Nanobody design against a Mytilus fucolectin-domain protein

The surface covered by this nanobody was a patch of strands and neighbouring loops on the fucolectin tachylectin-4 pentraxin-1 domain-containing protein from Mytilus. It drew mainly on residues near both ends of the target sequence, mixing hydrophobic side chains with acidic ones and exposed backbone.

Target sequence: MPYWWVDLGHVYDIKRIEIINRSDQAGERLHDVDITVGPTLKEMSLCAHYKGPGKTREHLVFHCNQQMSGRYVKVTIKAKEYLQLSEVMVFAPEISE

Starting nanobody: QVQLVESGGGSVQAGGSLRLSCAASGYSFDRLTFGWFRQAPGKEREGVAALFAGNGNTYYADSVKGRFTVSLDNAKNTVYLQMNSLKPEDTALYYCAATRVYISGSYYPEAYKYWGQGTQVTVSA

This is the structural model for those sequences.
Amino acid sequence: MPYWWVDLGHVYDIKRIEIINRSDQAGERLHDVDITVGPTLKEMSLCAHYKGPGKTREHLVFHCNQQMSGRYVKVTIKAKEYLQLSEVMVFAPEISE
Amino acid sequence: QVQLVESGGGSVQAGGSLRLSCAASGYSFDRLTFGWFRQAPGKEREGVAALFAGNGNTYYADSVKGRFTVSLDNAKNTVYLQMNSLKPEDTALYYCAATRVYISGSYYPEAYKYWGQGTQVTVSA
């Protein structure tokens, strides 16, 4: 189960997460994806599940199941697969300050 | 709102160096993603470099990797773009941009909500 993650450096209220799939080929490898958010890598909650399959260069938008806060964001393919993404964007609400 | 002011543009000969500055105000500096973009006449605006101030991650376009360096000074709320080994094809209007969005690269100007006025860089052969 391949994964990608980032430490945002602070706890953020997460509005949504956007993913741009790989731009070269084999975009259908993006399937059965969990997007998780948490204060630590060991304490993750599910933001969204994406069944797929994706398309090459596809722009995907995920709103978390409910308002979530976290410092870590993780993208995991729940299968034996390769994970390649062009971009991950994590949006915070303007009013969370 | 976030306000951005660029400076440091100018004219140099090929092989020269310039440092661009982007002073930011109106929001917590350490919670912003900064991007440097450029636009040559008749061309689309393209991403050059980005820095997420929250964790220090930096990103560079392939065309500038190894030549340009983005950095920050938290005390001055300023982002820098150090441009070395400049080429004529680097000639463009350079923009500083910012957003409250973490971005893993500099590919999406649409995600940036705040933009400076631009500073001209001209590189002669």

Residues are numbered sequentially along each chain, not by an antibody scheme. All structures and binding outcomes here came from computer modelling, and none was measured. At the start, the binder's CDR3 ran along the target strand from V88 to F91, while CDR1 and CDR2 reached the loops around target L8, H10 and E97. Each round was built on the best design so far and compared with it.

Round 1 combined Y108->M and Y114->G in CDR3, and predicted binding stayed about level. Methionine rested against target I20 and M89 as tyrosine had, while glycine gave up only a glancing contact with target E94. Neither change was kept.

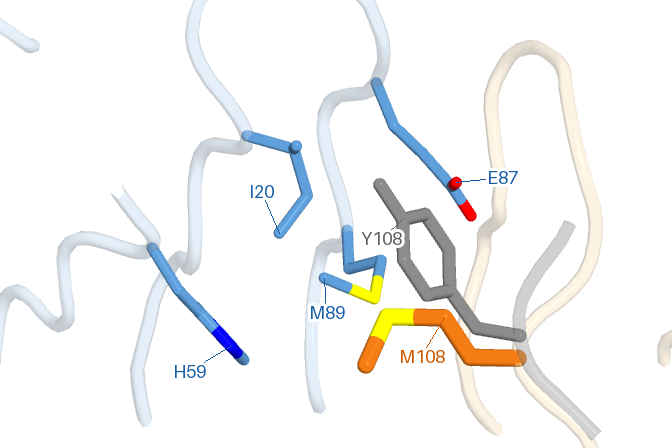
Y108->M near target I20, H59, E87 and M89, with the old side chain gray, the new one orange and target residues blue. The close-ups each come from a single predicted structure, whose polar contacts are dashed; a bond that most other predictions lack is treated as absent in the text.

In round 2, G54->T in CDR2 and I103->T in CDR3 brought a predicted loss, and both were dropped. The glycine had skimmed target L8, G9 and H10, and the isoleucine had leaned on target M89. The variant could not be placed reliably, so crowding at 54 and added polarity at 103 remained only possible causes.

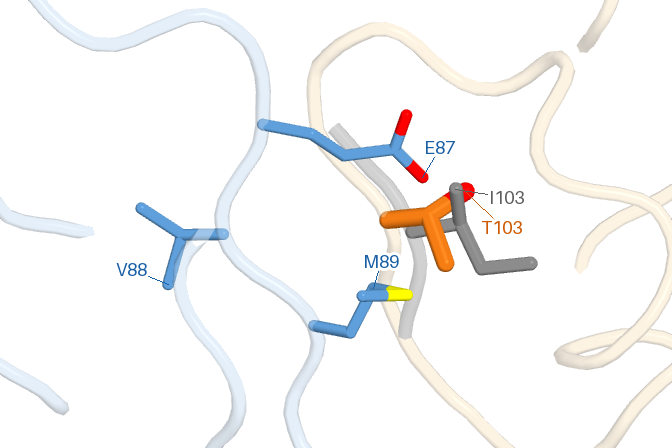
I103->T beside target E87, V88 and M89.

Round 3 tried D30->T in CDR1, with a neutral prediction. The aspartate's contact with target H10 disappeared, while binder Y107 and Y108 gained hydrogen bonds to target E87 and H59, respectively. These shifts may have cancelled out, and D30 stayed.

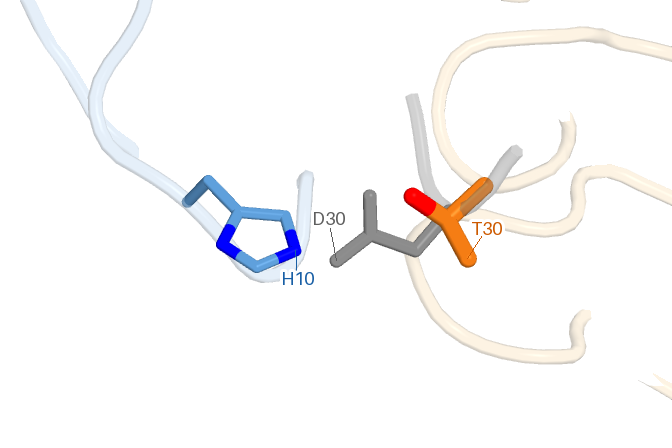
D30->T and target H10.

G105->Q in CDR3, in round 4, made no real difference to predicted binding. Where glycine had only brushed target E87, glutamine bonded to it through its backbone, and binder S104 also gained a hydrogen bond to E87. The extra bonds brought no evident benefit, so glycine remained.

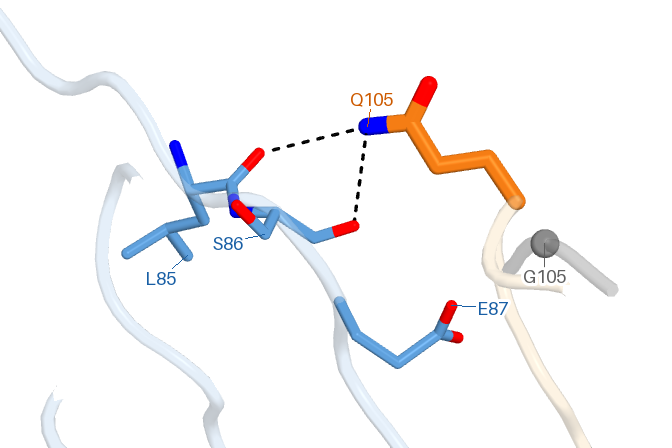
G105->Q beside target L85, S86 and E87.

Round 5 paired F52->Y in CDR2 with P109->E in CDR3 and was predicted to bind better. Tyrosine kept phenylalanine's contact with target L8, and its hydroxyl allowed hydrogen bonds to the L8 backbone and target Y12. Position 109 made no lasting contact before or after. That pointed to the tyrosine, though the changes were not tested apart. Both entered the best design so far.

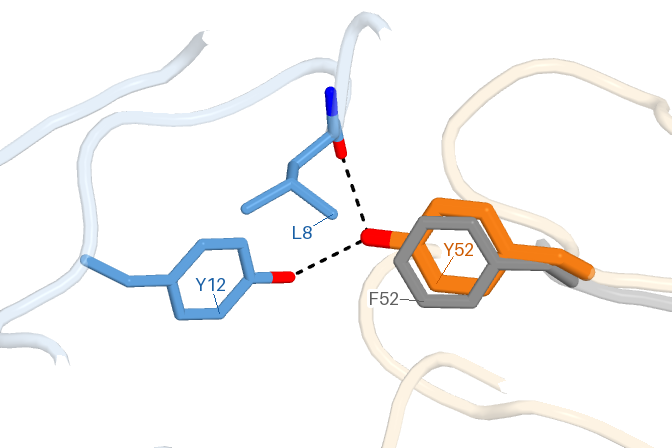
F52->Y with target L8 and Y12.

Round 6 made Y102->V in CDR3, for a predicted loss. The tyrosine had nestled among target W4, V6, L8 and V90. Valine preserved the backbone hydrogen bond to V90, but its side chain reached only L8, probably leaving much of this hydrophobic patch uncovered. Y102 was retained.

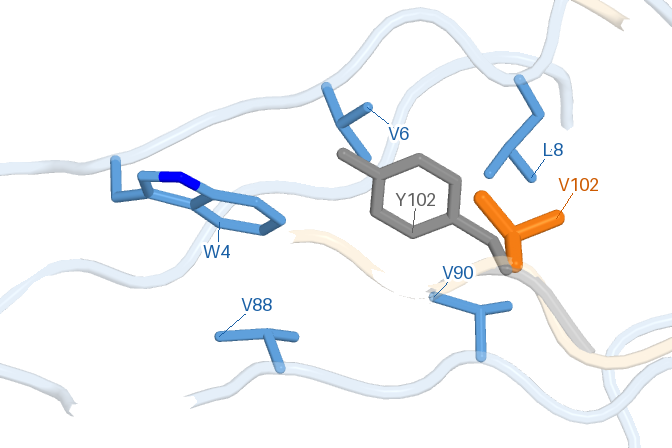
Y102->V among target W4, V6, L8, V88 and V90.

With Y107->K in CDR3, round 7 produced a predicted gain. Tyrosine had grazed target E87, and lysine only grazed S86 and E87, so direct contacts did not explain the result. A positive charge near the acidic E87 may have helped, although no salt bridge appeared. K107 was carried forward.

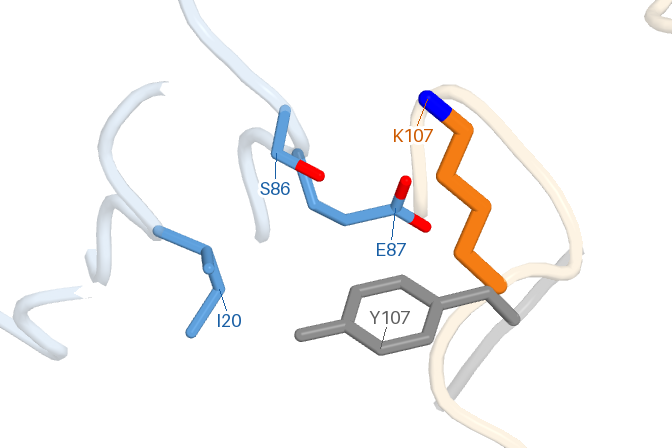
Y107->K near target I20, S86 and E87.

Round 8 introduced Y52->L with K107->Y and was predicted to bind far worse. No dependable pose emerged. Leucine lacked the hydroxyl with which Y52 had bonded to target L8 and Y12, and the reversal at 107 undid the previous gain. Both may have contributed, and both were discarded.

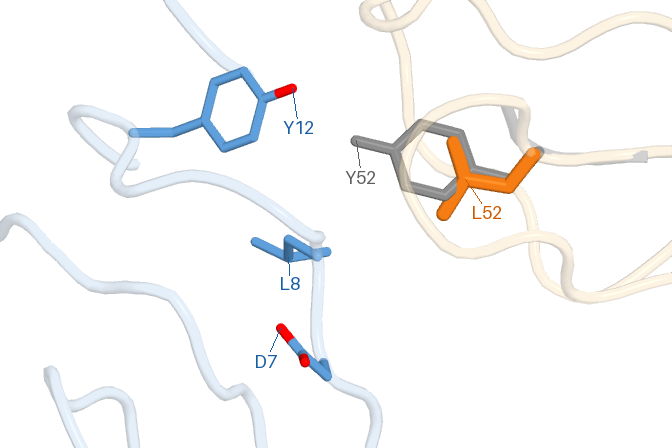
Y52->L near target D7, L8 and Y12.

In round 9, D30->S and S104->I in CDR3 gave a large predicted loss. Serine at 30 lost the hydrogen bond that aspartate by then made to target H10. Isoleucine at 104 kept the backbone pairing with target V88 but lacked serine's additional bond to that backbone. It also pressed against target W4, which binder Y102 no longer touched, suggesting competition for space. The pair was rejected.

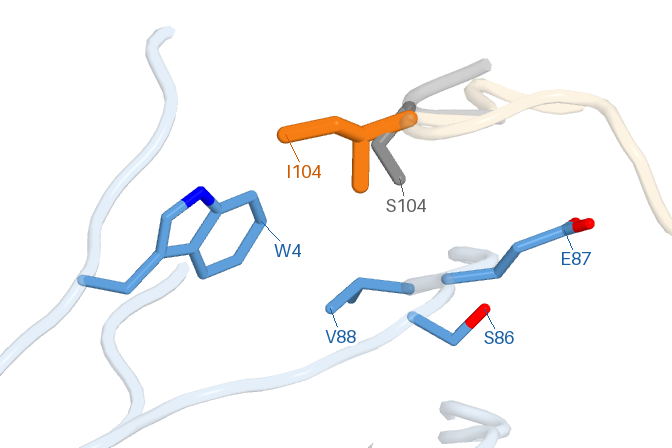
S104->I beside target W4, S86, E87 and V88.

Y102->H followed in round 10, and predicted binding fell steeply. The complex was too uncertain to read new contacts from. A smaller, more polar ring was presumably a poor match for target W4, V6, L8 and V90, and tyrosine stayed.

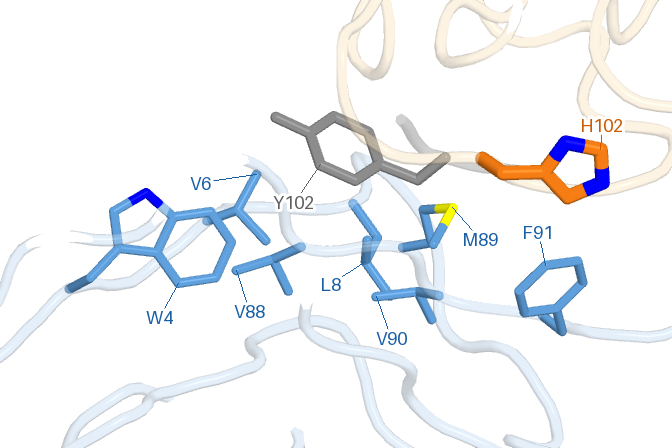
Y102->H with target W4, V6, L8 and V88 through F91.

Round 11 combined R31->Q in CDR1 with I103->V, yielding a large predicted gain. Glutamine kept arginine's contact with target Y12 but left H10, and valine kept isoleucine's contact with target M89 but left E87. Elsewhere, binder Y27 met target I95, binder V101 moved from target F91 to Y12, and binder R100 traded its salt bridge with target E94 for a hydrogen bond to the P93 backbone. The smaller side chains may have let the loops settle more closely, but the credit could not be divided. This became the best design so far.

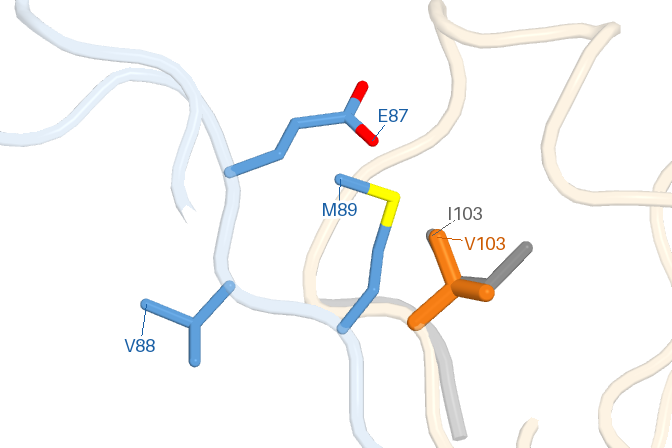
I103->V beside target E87, V88 and M89.

Round 12 tested Y108->L with Y114->K and was predicted to bind worse. Leucine still touched target I20 and M89, but lost the tyrosine's hydrogen bonds to H59 and E87. Lysine lost the bond from Y114 to target E94, and binder K113 now sat near the similarly charged target R16. Both tyrosines had gained polar contacts since round 1, perhaps explaining why replacing them now carried a cost. Both were retained.

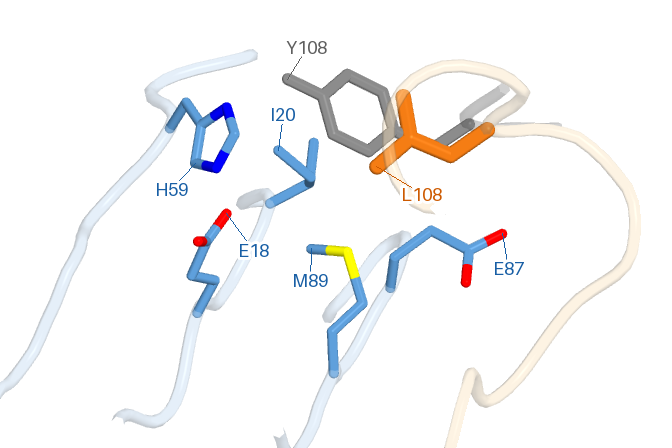
Y108->L among target E18, I20, H59, E87 and M89.

For G105->N in round 13, the prediction was essentially unchanged. Asparagine added a hydrogen bond to the target S86 backbone, while binder S104 lost its close fit against target V88 and binder K107 lost its backbone bond to target E87. The exchange looked even, and glycine was kept.

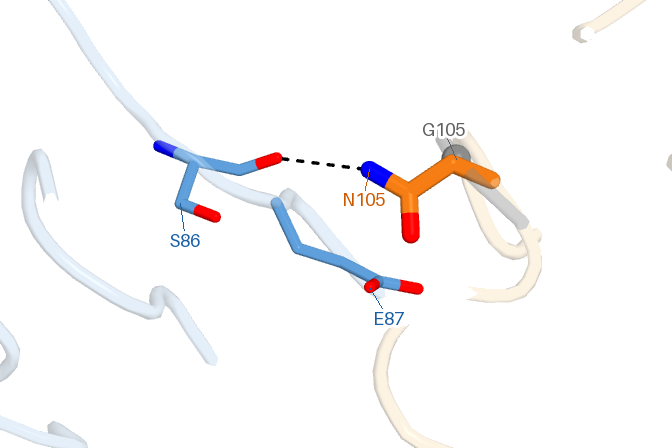
G105->N beside target S86 and E87.

Round 14 applied Q31->R and K107->Y, and a large predicted loss followed. Arginine touched target H10 again as well as Y12, and tyrosine lost the backbone bond from 107 to target E87. Binder V101 shifted toward target M89 and F91, giving up Y12 and its backbone pairing with V90. This fitted a role for Q31 in seating CDR3, though the change at 107 confounded it. Neither reversal was adopted.

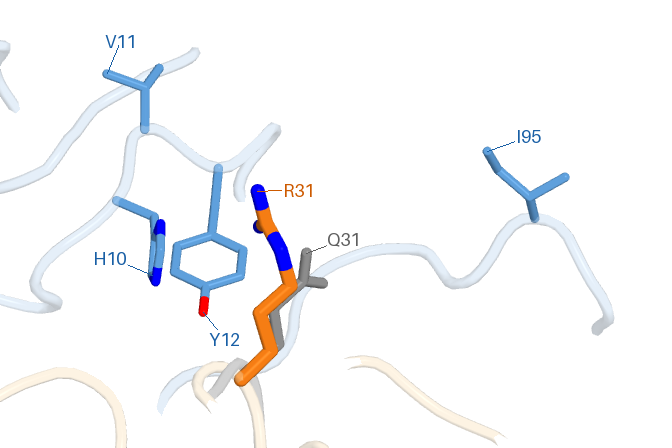
Q31->R near target H10, V11, Y12 and I95.

In round 15, the design with Y52->F and S104->Q was predicted to bind much worse. Phenylalanine still lay against target L8 but could not hydrogen bond to its backbone or to Y12. Glutamine reached target W4 at the cost of serine's additional bond to the V88 backbone. Binder Q31 and V101 also lost target Y12, and V101 lost its pairing with V90. Either change could have been responsible, and both were set aside.

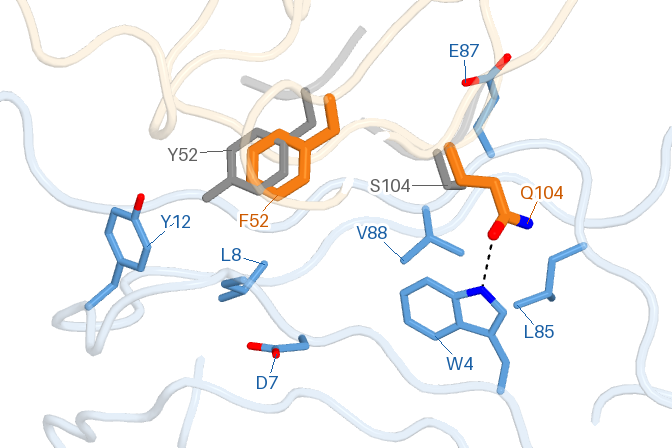
S104->Q and Y52->F with target W4, D7, L8, Y12, L85, E87 and V88.

Round 16 tried Y102->M, which brought a large predicted loss. Methionine held target V6, L8 and V90 but missed W4. Binder V101 lost target Y12 and its V90 pairing, and binder V103 came away from target M89. Hydrophobicity alone seemed insufficient here, so the broad tyrosine ring, which may also have positioned its neighbours, was kept.

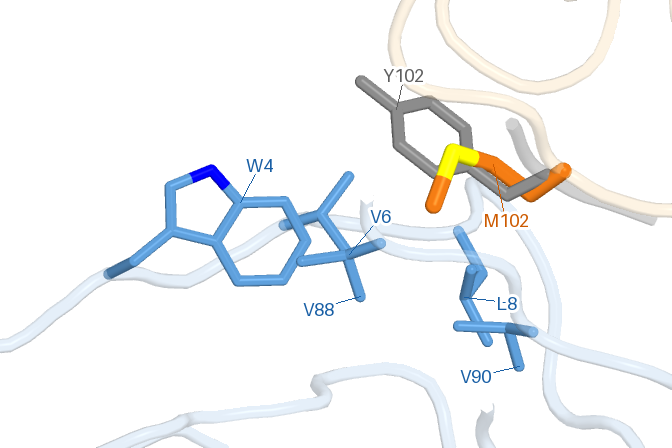
Y102->M among target W4, V6, L8, V88 and V90.

Y102->P and K107->T, in round 17, lowered predicted binding sharply and left no trustworthy pose. Proline had neither the ring that covered the target's W4 patch nor a backbone NH to offer V90, and threonine removed the positive charge near target E87. Their effects could not be separated, and neither was kept.

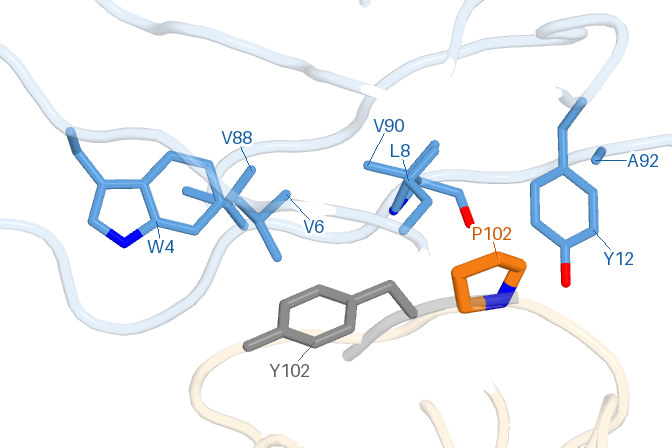
Y102->P near target W4, V6, L8, Y12, V88, V90 and A92.

Round 18 paired T99->S with V103->P in CDR3 and was predicted to bind far worse. Position 99 merely exchanged a faint contact with target F91 for one with E94. Proline only skimmed target E87, V88 and M89, where valine had rested firmly on M89. Binder R100 gained contacts with target A92 and P93, but V101 lost target Y12 and V90, and D30 lost its bond to target H10. Proline may have distorted the paired strand, although it was not tested alone. Both changes were dropped.

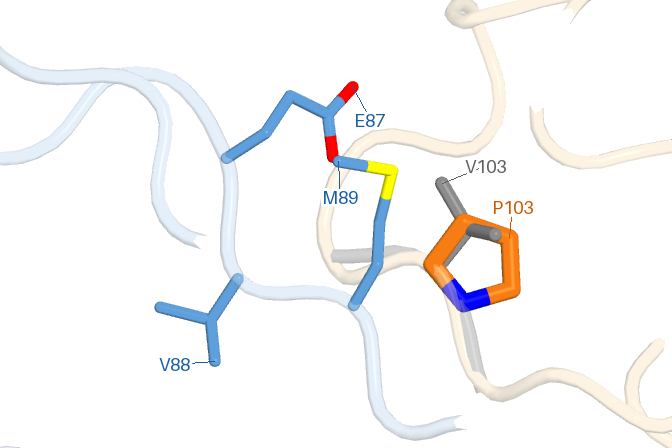
V103->P beside target E87, V88 and M89.

The best design overall came from round 11. It carried R31->Q, F52->Y, I103->V, Y107->K and P109->E, had a confidently modelled interface, and was predicted to bind far better than the starting nanobody.

Final sequence: QVQLVESGGGSVQAGGSLRLSCAASGYSFDQLTFGWFRQAPGKEREGVAALYAGNGNTYYADSVKGRFTVSLDNAKNTVYLQMNSLKPEDTALYYCAATRVYVSGSKYEEAYKYWGQGTQVTVSA

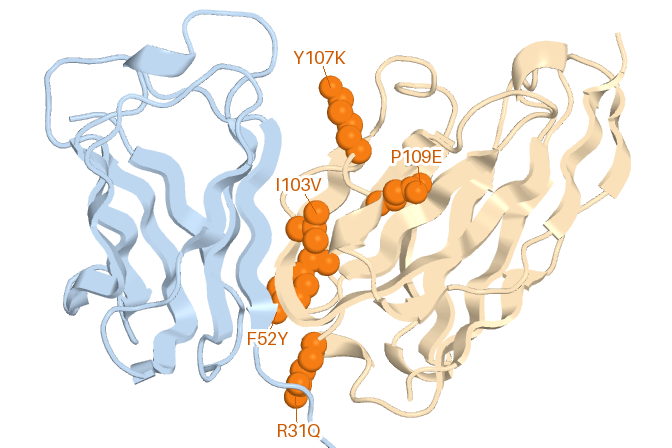
The whole final complex, with the target pale blue, the binder pale orange and side chains that differ from the start as orange spheres.

The predictions favored a CDR3 that paired its backbone with the target strand, binder V101 and Y102 bonding to V90 and binder S104 to V88. The clearest side-chain preference was tyrosine at 102, covering target W4, V6, L8 and V90, since valine, histidine and methionine each gave a predicted loss on their own. Lysine was preferred to tyrosine at 107, near target E87.

Evidence from paired changes favored a hydroxyl-bearing ring at binder 52 for target L8 and Y12, glutamine at 31 against target Y12, a compact hydrophobic residue at 103 against target M89, and small, polar serine at 104. Tyrosines at binder 108 and 114 appeared worth keeping for their bonds to target H59 and E94, while position 105 accepted glutamine or asparagine without benefit. The predictions argued against replacing Y102, adding bulk at 104, putting proline in the paired stretch, or adding contacts at the expense of the backbone pairing.